The target was an acetyltransferase (GNAT) domain protein from Leptospira.

Target sequence: MEEFVLIKAKIDFIKEVYDLSNSREVRENSLNPSEIPWDVHVEWYNSKIKAAPENLFLIITDVNGEFLGQVRFQAANSEEAVISISLSKTARGRSLASKILEAACKLYAAENLEKRTILAQISKDNIPSIKSFSRAAFIYDSDFELDKKQYILMKKVI

Starting minibinder sequence: NNKEHQKRVLAKLREAYEELLARGAYSDELILIPAQYQDNIEYAATEEDFDKLLEQFREAISKIKV

The predicted pose of the binder on its target:
């Protein structure tokens, strides 16, 4: 039995998201690896929890309310949105990630009836993430390079 | 301030994005590149960070086929 809950982000988890975003692993893999100042994060977080349904910001918890990570959608146009996911170290392995992705995409589709495609940009060397997206029915589409880093594009029709 | 600089950089990204769409550029790259840069620009705290991100974005955009 898989035990996680998706909730729309509120102020409650601002510190947990900050710590995850500022973790060494996340910073090193970002286009801008600089540490995020707290006040910058507060402004970012408050704007994201008020975002329109097409820019959905979800917190992932276990059934006891403990933080497991976050998943967000950013609308690109009327039919497409980009998904991103970050899981805490306490989150379970790759099978949990794929179940979270499936549930998040289902929720997004139900709240955004006009959307047809969800896009994921994944570092080419992040094999665990690629497998998780594949298990969540994302299909490999193409390779691309950004800032000398190699990525793949995966797509899910919803 | 940081918020105002962030707004100026995002406006430049939007302008470049709209120009590429008007020229018939490939849509998948136009979706992924702006989305990837938005969070990084929103988290940037220094003029140097903003300048690096803008330069990187301009270079990435220059590689998109029309």
């Amino acid at each position: 039995m898989e035990e996680f809950v998706l909730i729309k982000a509120k102020i409650d988890f601002i510190k947990e998201v900050y710590d995850l975003s500022n973790s060494r692993e996340v910073r090193e893999n970002s286009l801008n690896p600089s540490e995020i100042p707290w006040d910058v994060h507060v402004e970012w977080y408050n704007s994201k929890i008020k975002a329109a349904p097409e820019n959905l910001f979800l917190i992932i918890t276990d059934v006891n309310g403990e933080f497991l990570g976050q998943v967000r959608f950013q609308a690109a146009n009327s039919e497409e949105a980009v998904i991103s996911i970050s899981l805490s170290k306490t989150a379970r392995g790759r099978s949990l990630a794929s179940k979270i992705l499936e549930a998040a995409c289902k929720l997004y589709a139900a709240e955004n009836l006009e959307k047809r495609t969800i896009l994921a940009q994944i570092s080419k060397d992040n094999i665990p993430s690629i497998k998780s997206f594949s298990r969540a029915a994302f299909i490999y589409d193409s390779d691309f390079e950004l800032d000398k880093k190699q990525y793949i594009l995966m797509k899910k029709v919803i | 301030n940081n918020k105002e600089h962030q707004k100026r950089v995002l406006a430049k990204l939007r302008e470049a994005y709209e120009e590429l769409l008007a020229r018939g550029a490939y849509s998948d790259e136009l979706i992924l590149i702006p989305a990837q840069y938005q969070d990084n620009i929103e988290y940037a705290a220094t003029e140097e960070d903003f300048d690096k991100l803008l330069e990187q974005f301009r270079e990435a955009i220059s590689k998109i086929k029309v």

All structures and binding effects described here were computed, and none was measured.

The first mutant was Gln36Arg, in the binder's second helix, where the glutamine lay against target Leu31 and Leu146 and hydrogen-bonded to Gln121. It was a far better predicted binder and became the best design so far. Arginine kept the leucine contacts and the hydrogen bond, while binder Ala35 and Asp39 gained contact with target Gln74 and Trp44, respectively. The longer side chain may have let the helix seat better.

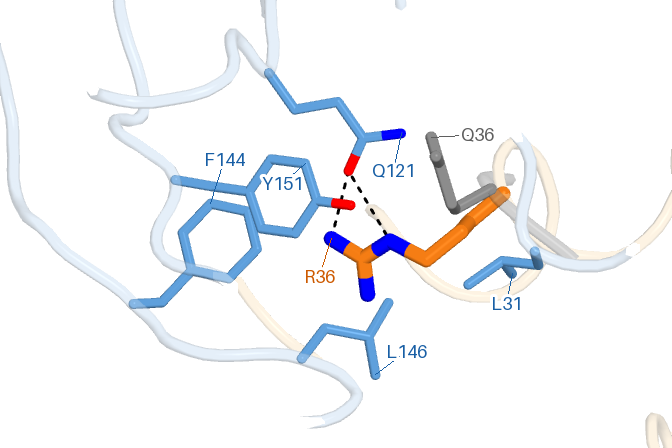
Gln36Arg near target Leu31, Gln121 and Leu146, with the old side chain in gray, the new one in orange and target residues in blue. Each close-up shows one of several predicted models, with close polar atoms joined by dashes; the text counts only contacts that most of the models share.

Arg36Pro replaced that arginine, which touched both target leucines and Gln121. The predicted loss was large. No reliable bound arrangement emerged, perhaps because proline lacks a backbone amide hydrogen and tends to disrupt a helix.

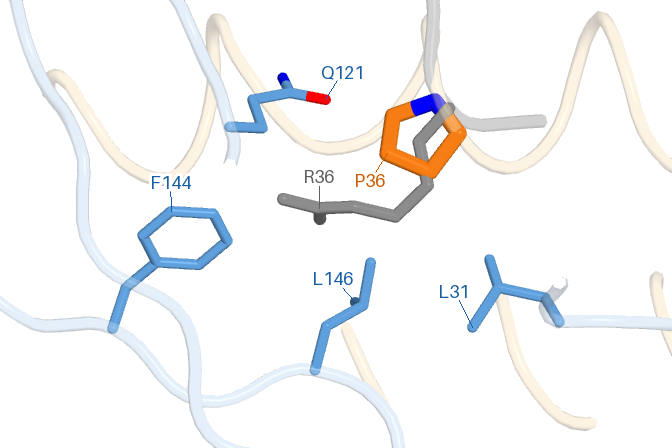
Arg36Pro with target Leu31, Gln121, Phe144 and Leu146.

Further along the helix, Tyr43His changed a ring that rested on target Ile36, His41 and Trp44. This mutant ranked better and was carried forward. Histidine kept the contacts with Ile36 and Trp44, and binder Leu53 now reached target Leu31. A smaller ring may have fitted this patch more comfortably.

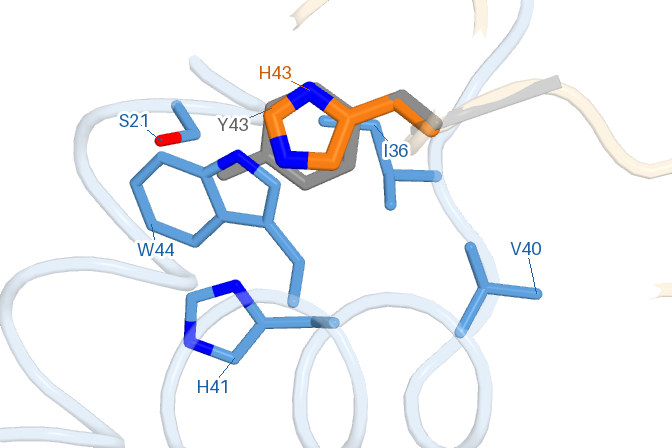
Tyr43His beside target Ile36, His41 and Trp44.

Ala44Ser altered a binder loop residue that only grazed target Asn32 and Val40. It scored level with the best design so far and was not kept. The new hydroxyl hydrogen-bonded to Asn32, but such a bond may do little more than replace one to water.

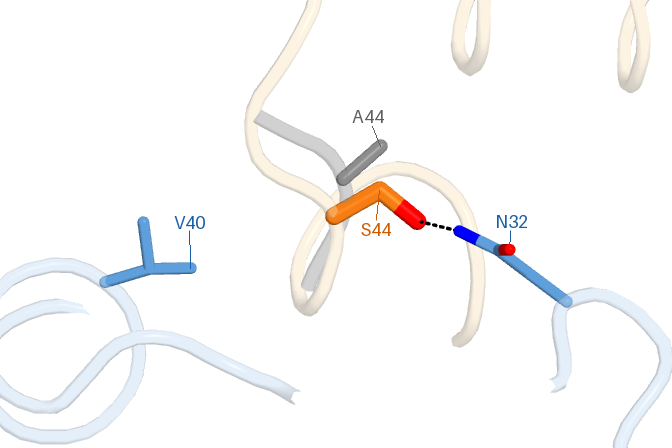
Ala44Ser with target Asn32 and Val40.

Ser27Lys lay in the loop just before the binder's second helix, where the serine had no lasting contact with the target. By the model, the mutant was much less likely to bind. Lysine found no steady partner either, and binder Ala35 lost contact with target Gln74 and Val82. Serine often caps the start of a helix, so the cost may have arisen within the binder.

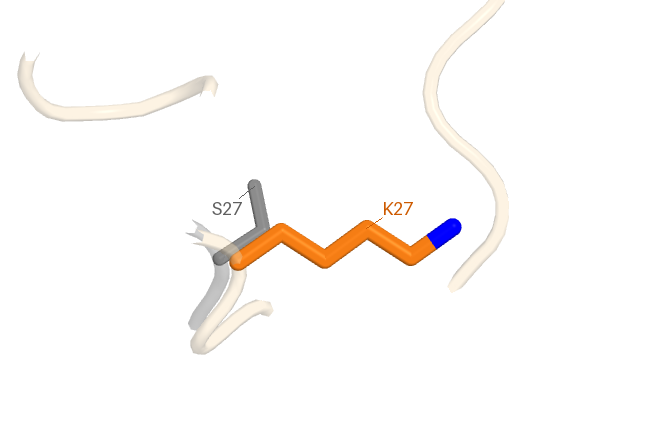
Ser27Lys, with no target residue near enough to draw.

Arg36Pro was then tried in the design carrying His43, where the arginine touched target Leu31, Gln121 and Leu146. It was a poorer predicted binder. This time a complex was modelled, but proline retained only the Leu31 contact. Lost reach and a strained helix could each have contributed.

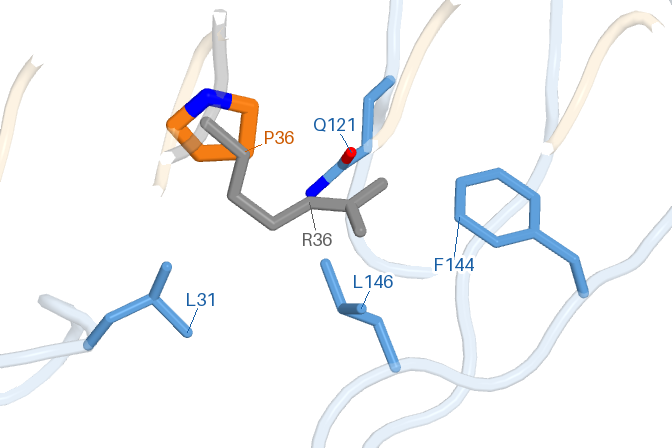
Arg36Pro near target Leu31, Gln121 and Leu146.

Next door, Tyr37Glu replaced a binder ring that leaned on target Leu31. The mutant ranked far worse. The model could not place it with confidence, plausibly because a charged carboxylate is a poor cover for a leucine side chain.

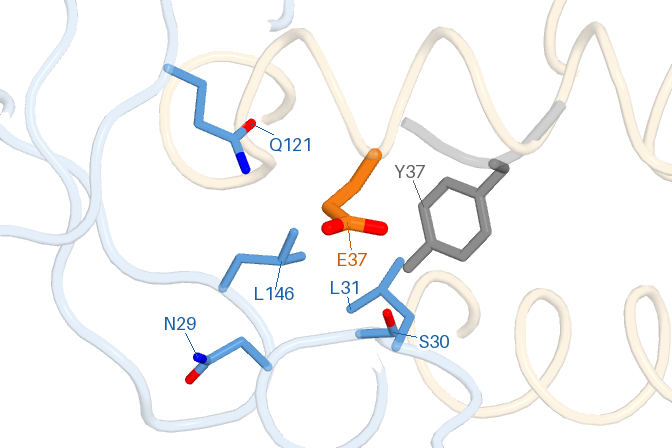
Tyr37Glu, overlaid on the earlier design's pose, with target Ser30, Leu31 and Leu146.

Tyr26Asn+Glu29Ile+Ala44Ser changed a loop tyrosine with no steady target contact, a second-helix glutamate lying on target Phe144, and the alanine near target Asn32. The combination brought a predicted gain and became the best design so far. Asn26 stayed out of contact, Ile29 lay on Phe144, and Ser44 hydrogen-bonded to Asn32. Isoleucine should suit an aromatic neighbour better than glutamate does. However, only Ala44Ser had been tested alone, to no effect, so no single mutation could be credited.

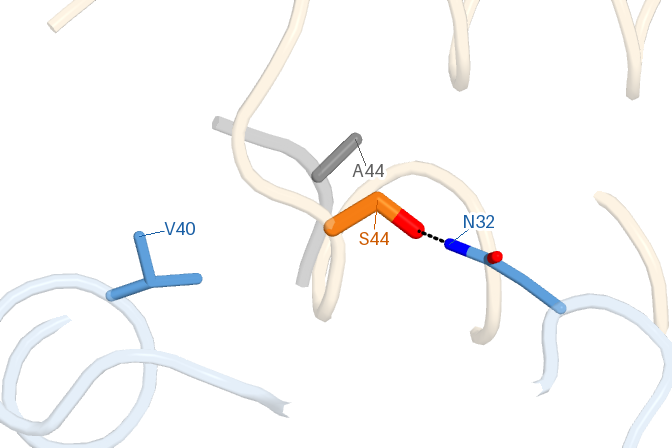
Ala44Ser, one of the combined mutations, with target Asn32 and Val40.

In this new background, Ser27Lys again replaced a serine with no steady target partner. It scored far below the best design so far. Lysine did form a salt bridge with target Glu80, but binder Ala35 lost contact with target Gln74, and binder Asp49 with target Asn32 and Ser34. Both lysine results were consistent with the serine helping to position the helix, a role that an added charge pair would not replace.

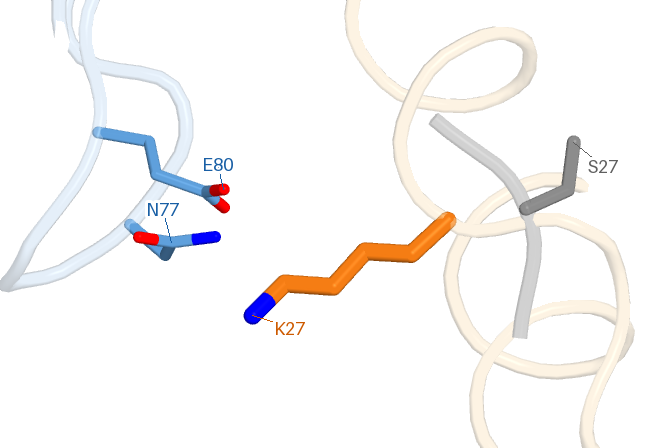
Ser27Lys with target Asn77 and Glu80.

Asn40Ala shortened a second-helix residue that touched target Leu31 and hydrogen-bonded to the backbone of target Asn32. Predicted binding was essentially unchanged, and the mutation was set aside. Alanine kept the Leu31 contact, so the hydrogen bond seemed dispensable with the rest of the interface intact.

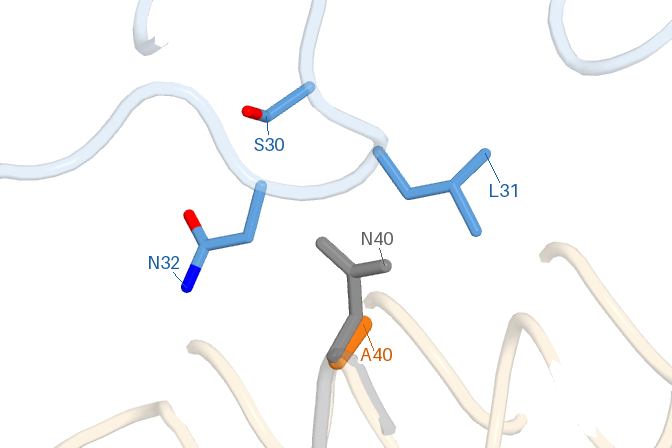
Asn40Ala beside target Ser30, Leu31 and Asn32.

In the binder's third helix, Lys52Arg exchanged a lysine that had no consistent target contact. The mutant ranked about the same and was not adopted. Arginine reached target Asn32 with a hydrogen bond, but, as with Ser44, another polar link to this residue appeared to add little.

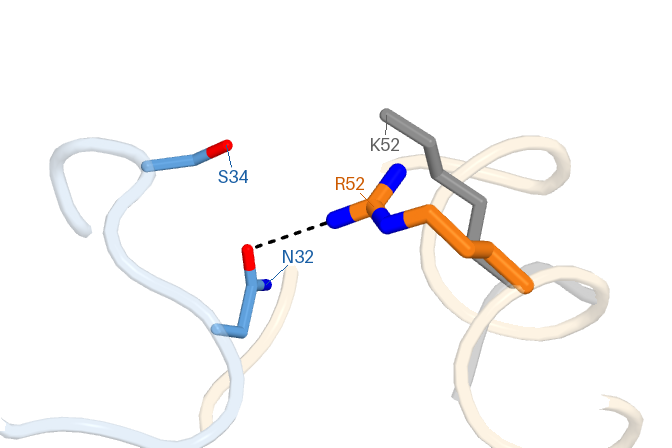
Lys52Arg with target Asn32 and Ser34.

Asp28Gln+Asn40Ala+Ile64Val paired the change at Asn40, beside target Leu31 and Asn32, with changes at two other binder sites. Asp28, early in the second helix, touched target Leu153 and formed a salt bridge with Lys155, although it also sat near the acidic Glu80 and Asp141. Ile64, near the chain's end, had no steady target contact. The result was a predicted loss. Gln28 hydrogen-bonded to Glu80 instead, Ala40 touched only Leu31, and Val64 remained out of contact. Giving up the salt bridge and the backbone hydrogen bond together may have been too costly.

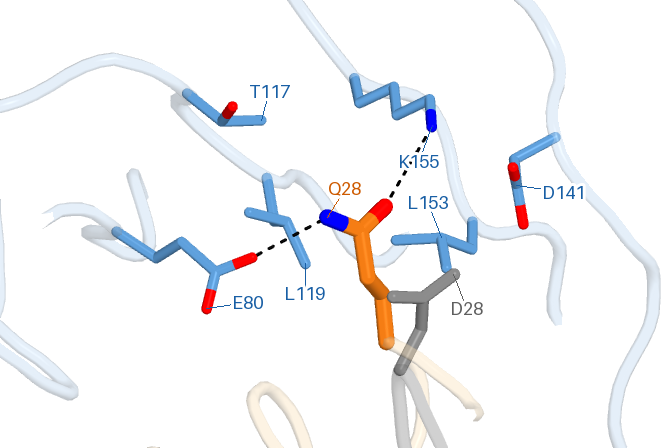
Asp28Gln, from the combined mutant, near target Glu80, Asp141, Leu153 and Lys155.

Asp28Gln alone tested the aspartate that paired with target Lys155 amid acidic neighbours. By the model it was about as likely to bind as the best design so far, which stayed in place. Glutamine still touched target Leu153. Relief from charge repulsion may have offset the lost salt bridge.

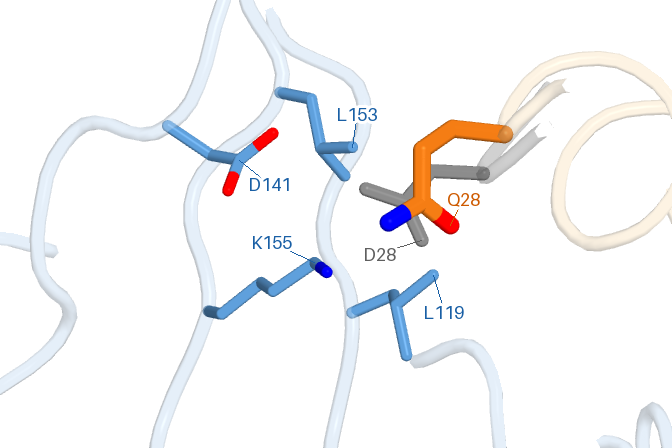
Asp28Gln with target Leu119, Asp141, Leu153 and Lys155.

Arg8Glu reversed a charge in the binder's first helix, at a site with no steady target contact. There was no real predicted gain or loss, and it was not retained. Glutamate likewise stayed clear of the target, which probably explained the tolerance.

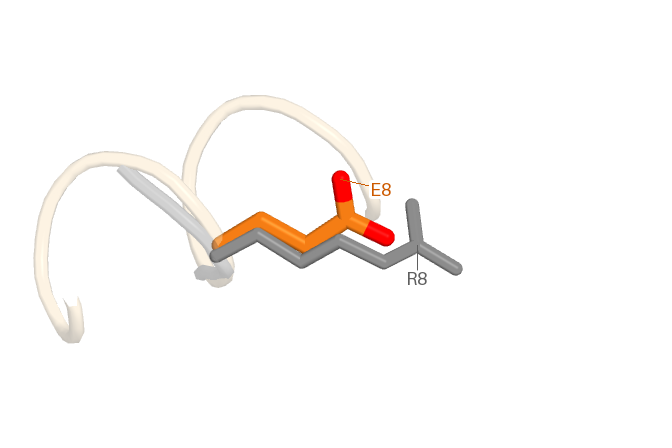
Arg8Glu, with no target residue within drawing range.

Asp28Gln+Asn40Ala+Lys52Arg replaced the binder's partner for target Lys155, its link to the backbone of target Asn32, and the unengaged third-helix lysine. Although each mutation had been neutral alone, together they scored below the best design so far. Gln28 hydrogen-bonded to target Glu80 and Lys155 and touched Leu119, Ala40 kept Leu31, and Arg52 bonded to Asn32. Both combinations containing Asp28Gln and Asn40Ala had now lost ground, suggesting that small costs added up, though that pair was never tested by itself.

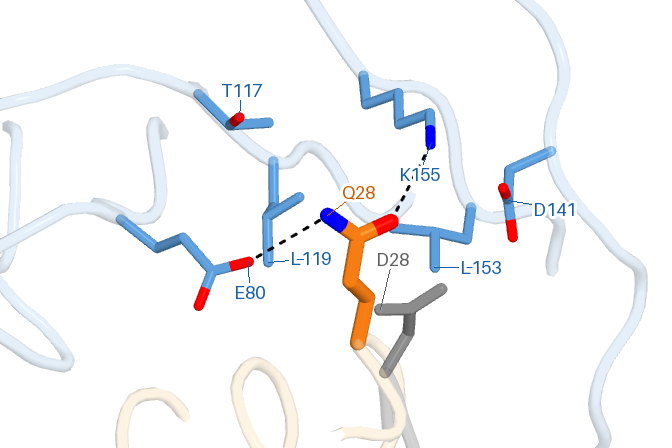
Asp28Gln, as part of this combination, with target Glu80, Leu119 and Lys155.

Asp39Ile changed a second-helix aspartate that formed salt bridges with target Lys48 and Arg72 and both touched and hydrogen-bonded to Trp44. This was a far poorer predicted binder. Isoleucine still lay against Trp44 but made none of the polar interactions, and binder Ala35 lost its backbone hydrogen bond to target Gln74. Leaving the basic residues without this acidic partner was the likely cost.

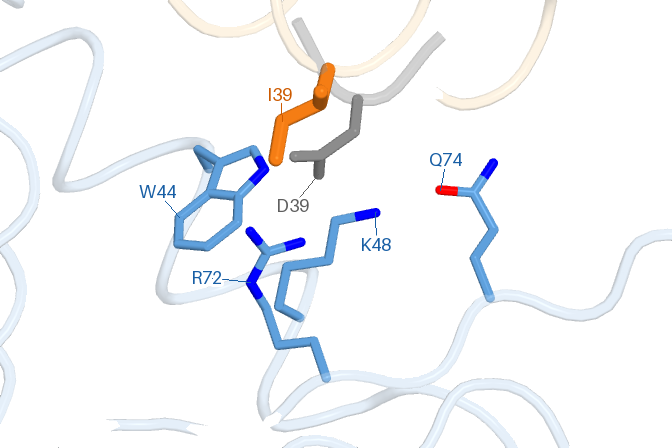
Asp39Ile among target Trp44, Lys48, Arg72 and Gln74.

Leu53Glu placed a charge in the third helix, where the leucine rested on target Leu31 and Asn32. The predicted loss was large. Glutamate touched only Leu31, and the hydrogen bonds from binder Ser44 to target Asn32 and from binder Asp49 to target Ser34 disappeared. As at position 37, an acid seemed ill suited to the surface around target Leu31.

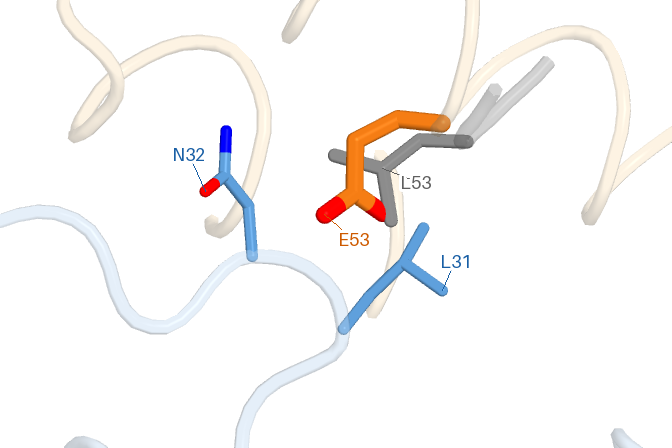
Leu53Glu with target Leu31 and Asn32.

The best design overall was the one produced by Tyr26Asn+Glu29Ile+Ala44Ser, which also carried Gln36Arg and Tyr43His. It was a far better predicted binder than the start, with a confidently modelled interface.

Final sequence: NNKEHQKRVLAKLREAYEELLARGANSDILILIPARYQDNIEHSATEEDFDKLLEQFREAISKIKV

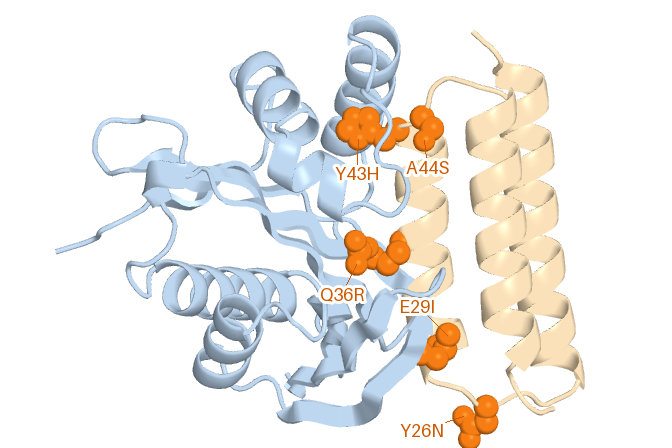
The final complex, with the target in pale blue, the binder in pale orange and the side chains that differ from the start as orange spheres.

For this target, the predictions favored an interface carried by the binder's second helix with support from the third. They called for an acid at binder position 39, facing target Lys48 and Arg72, and for large uncharged side chains, Tyr37 and Leu53, against target Leu31. Histidine was preferred to tyrosine at position 43, beside target Ile36 and Trp44. Arginine was the best residue tried at position 36, although it touched only target Val82 in the final model, so its contacts did not fully explain its benefit. Binder Ile29, Ile31, Leu32, Ile33 and Ala35 covered the hydrophobic patch of target Val82, Leu119, Phe144 and Leu146, but none was tested individually.

The predictions disfavored proline at binder position 36, lysine in place of Ser27, glutamate at 37 or 53, and isoleucine at 39. Extra hydrogen bonds to target Asn32 brought no predicted gain on their own, and binder Asp28 and Asn40, each replaceable singly, were better not replaced together.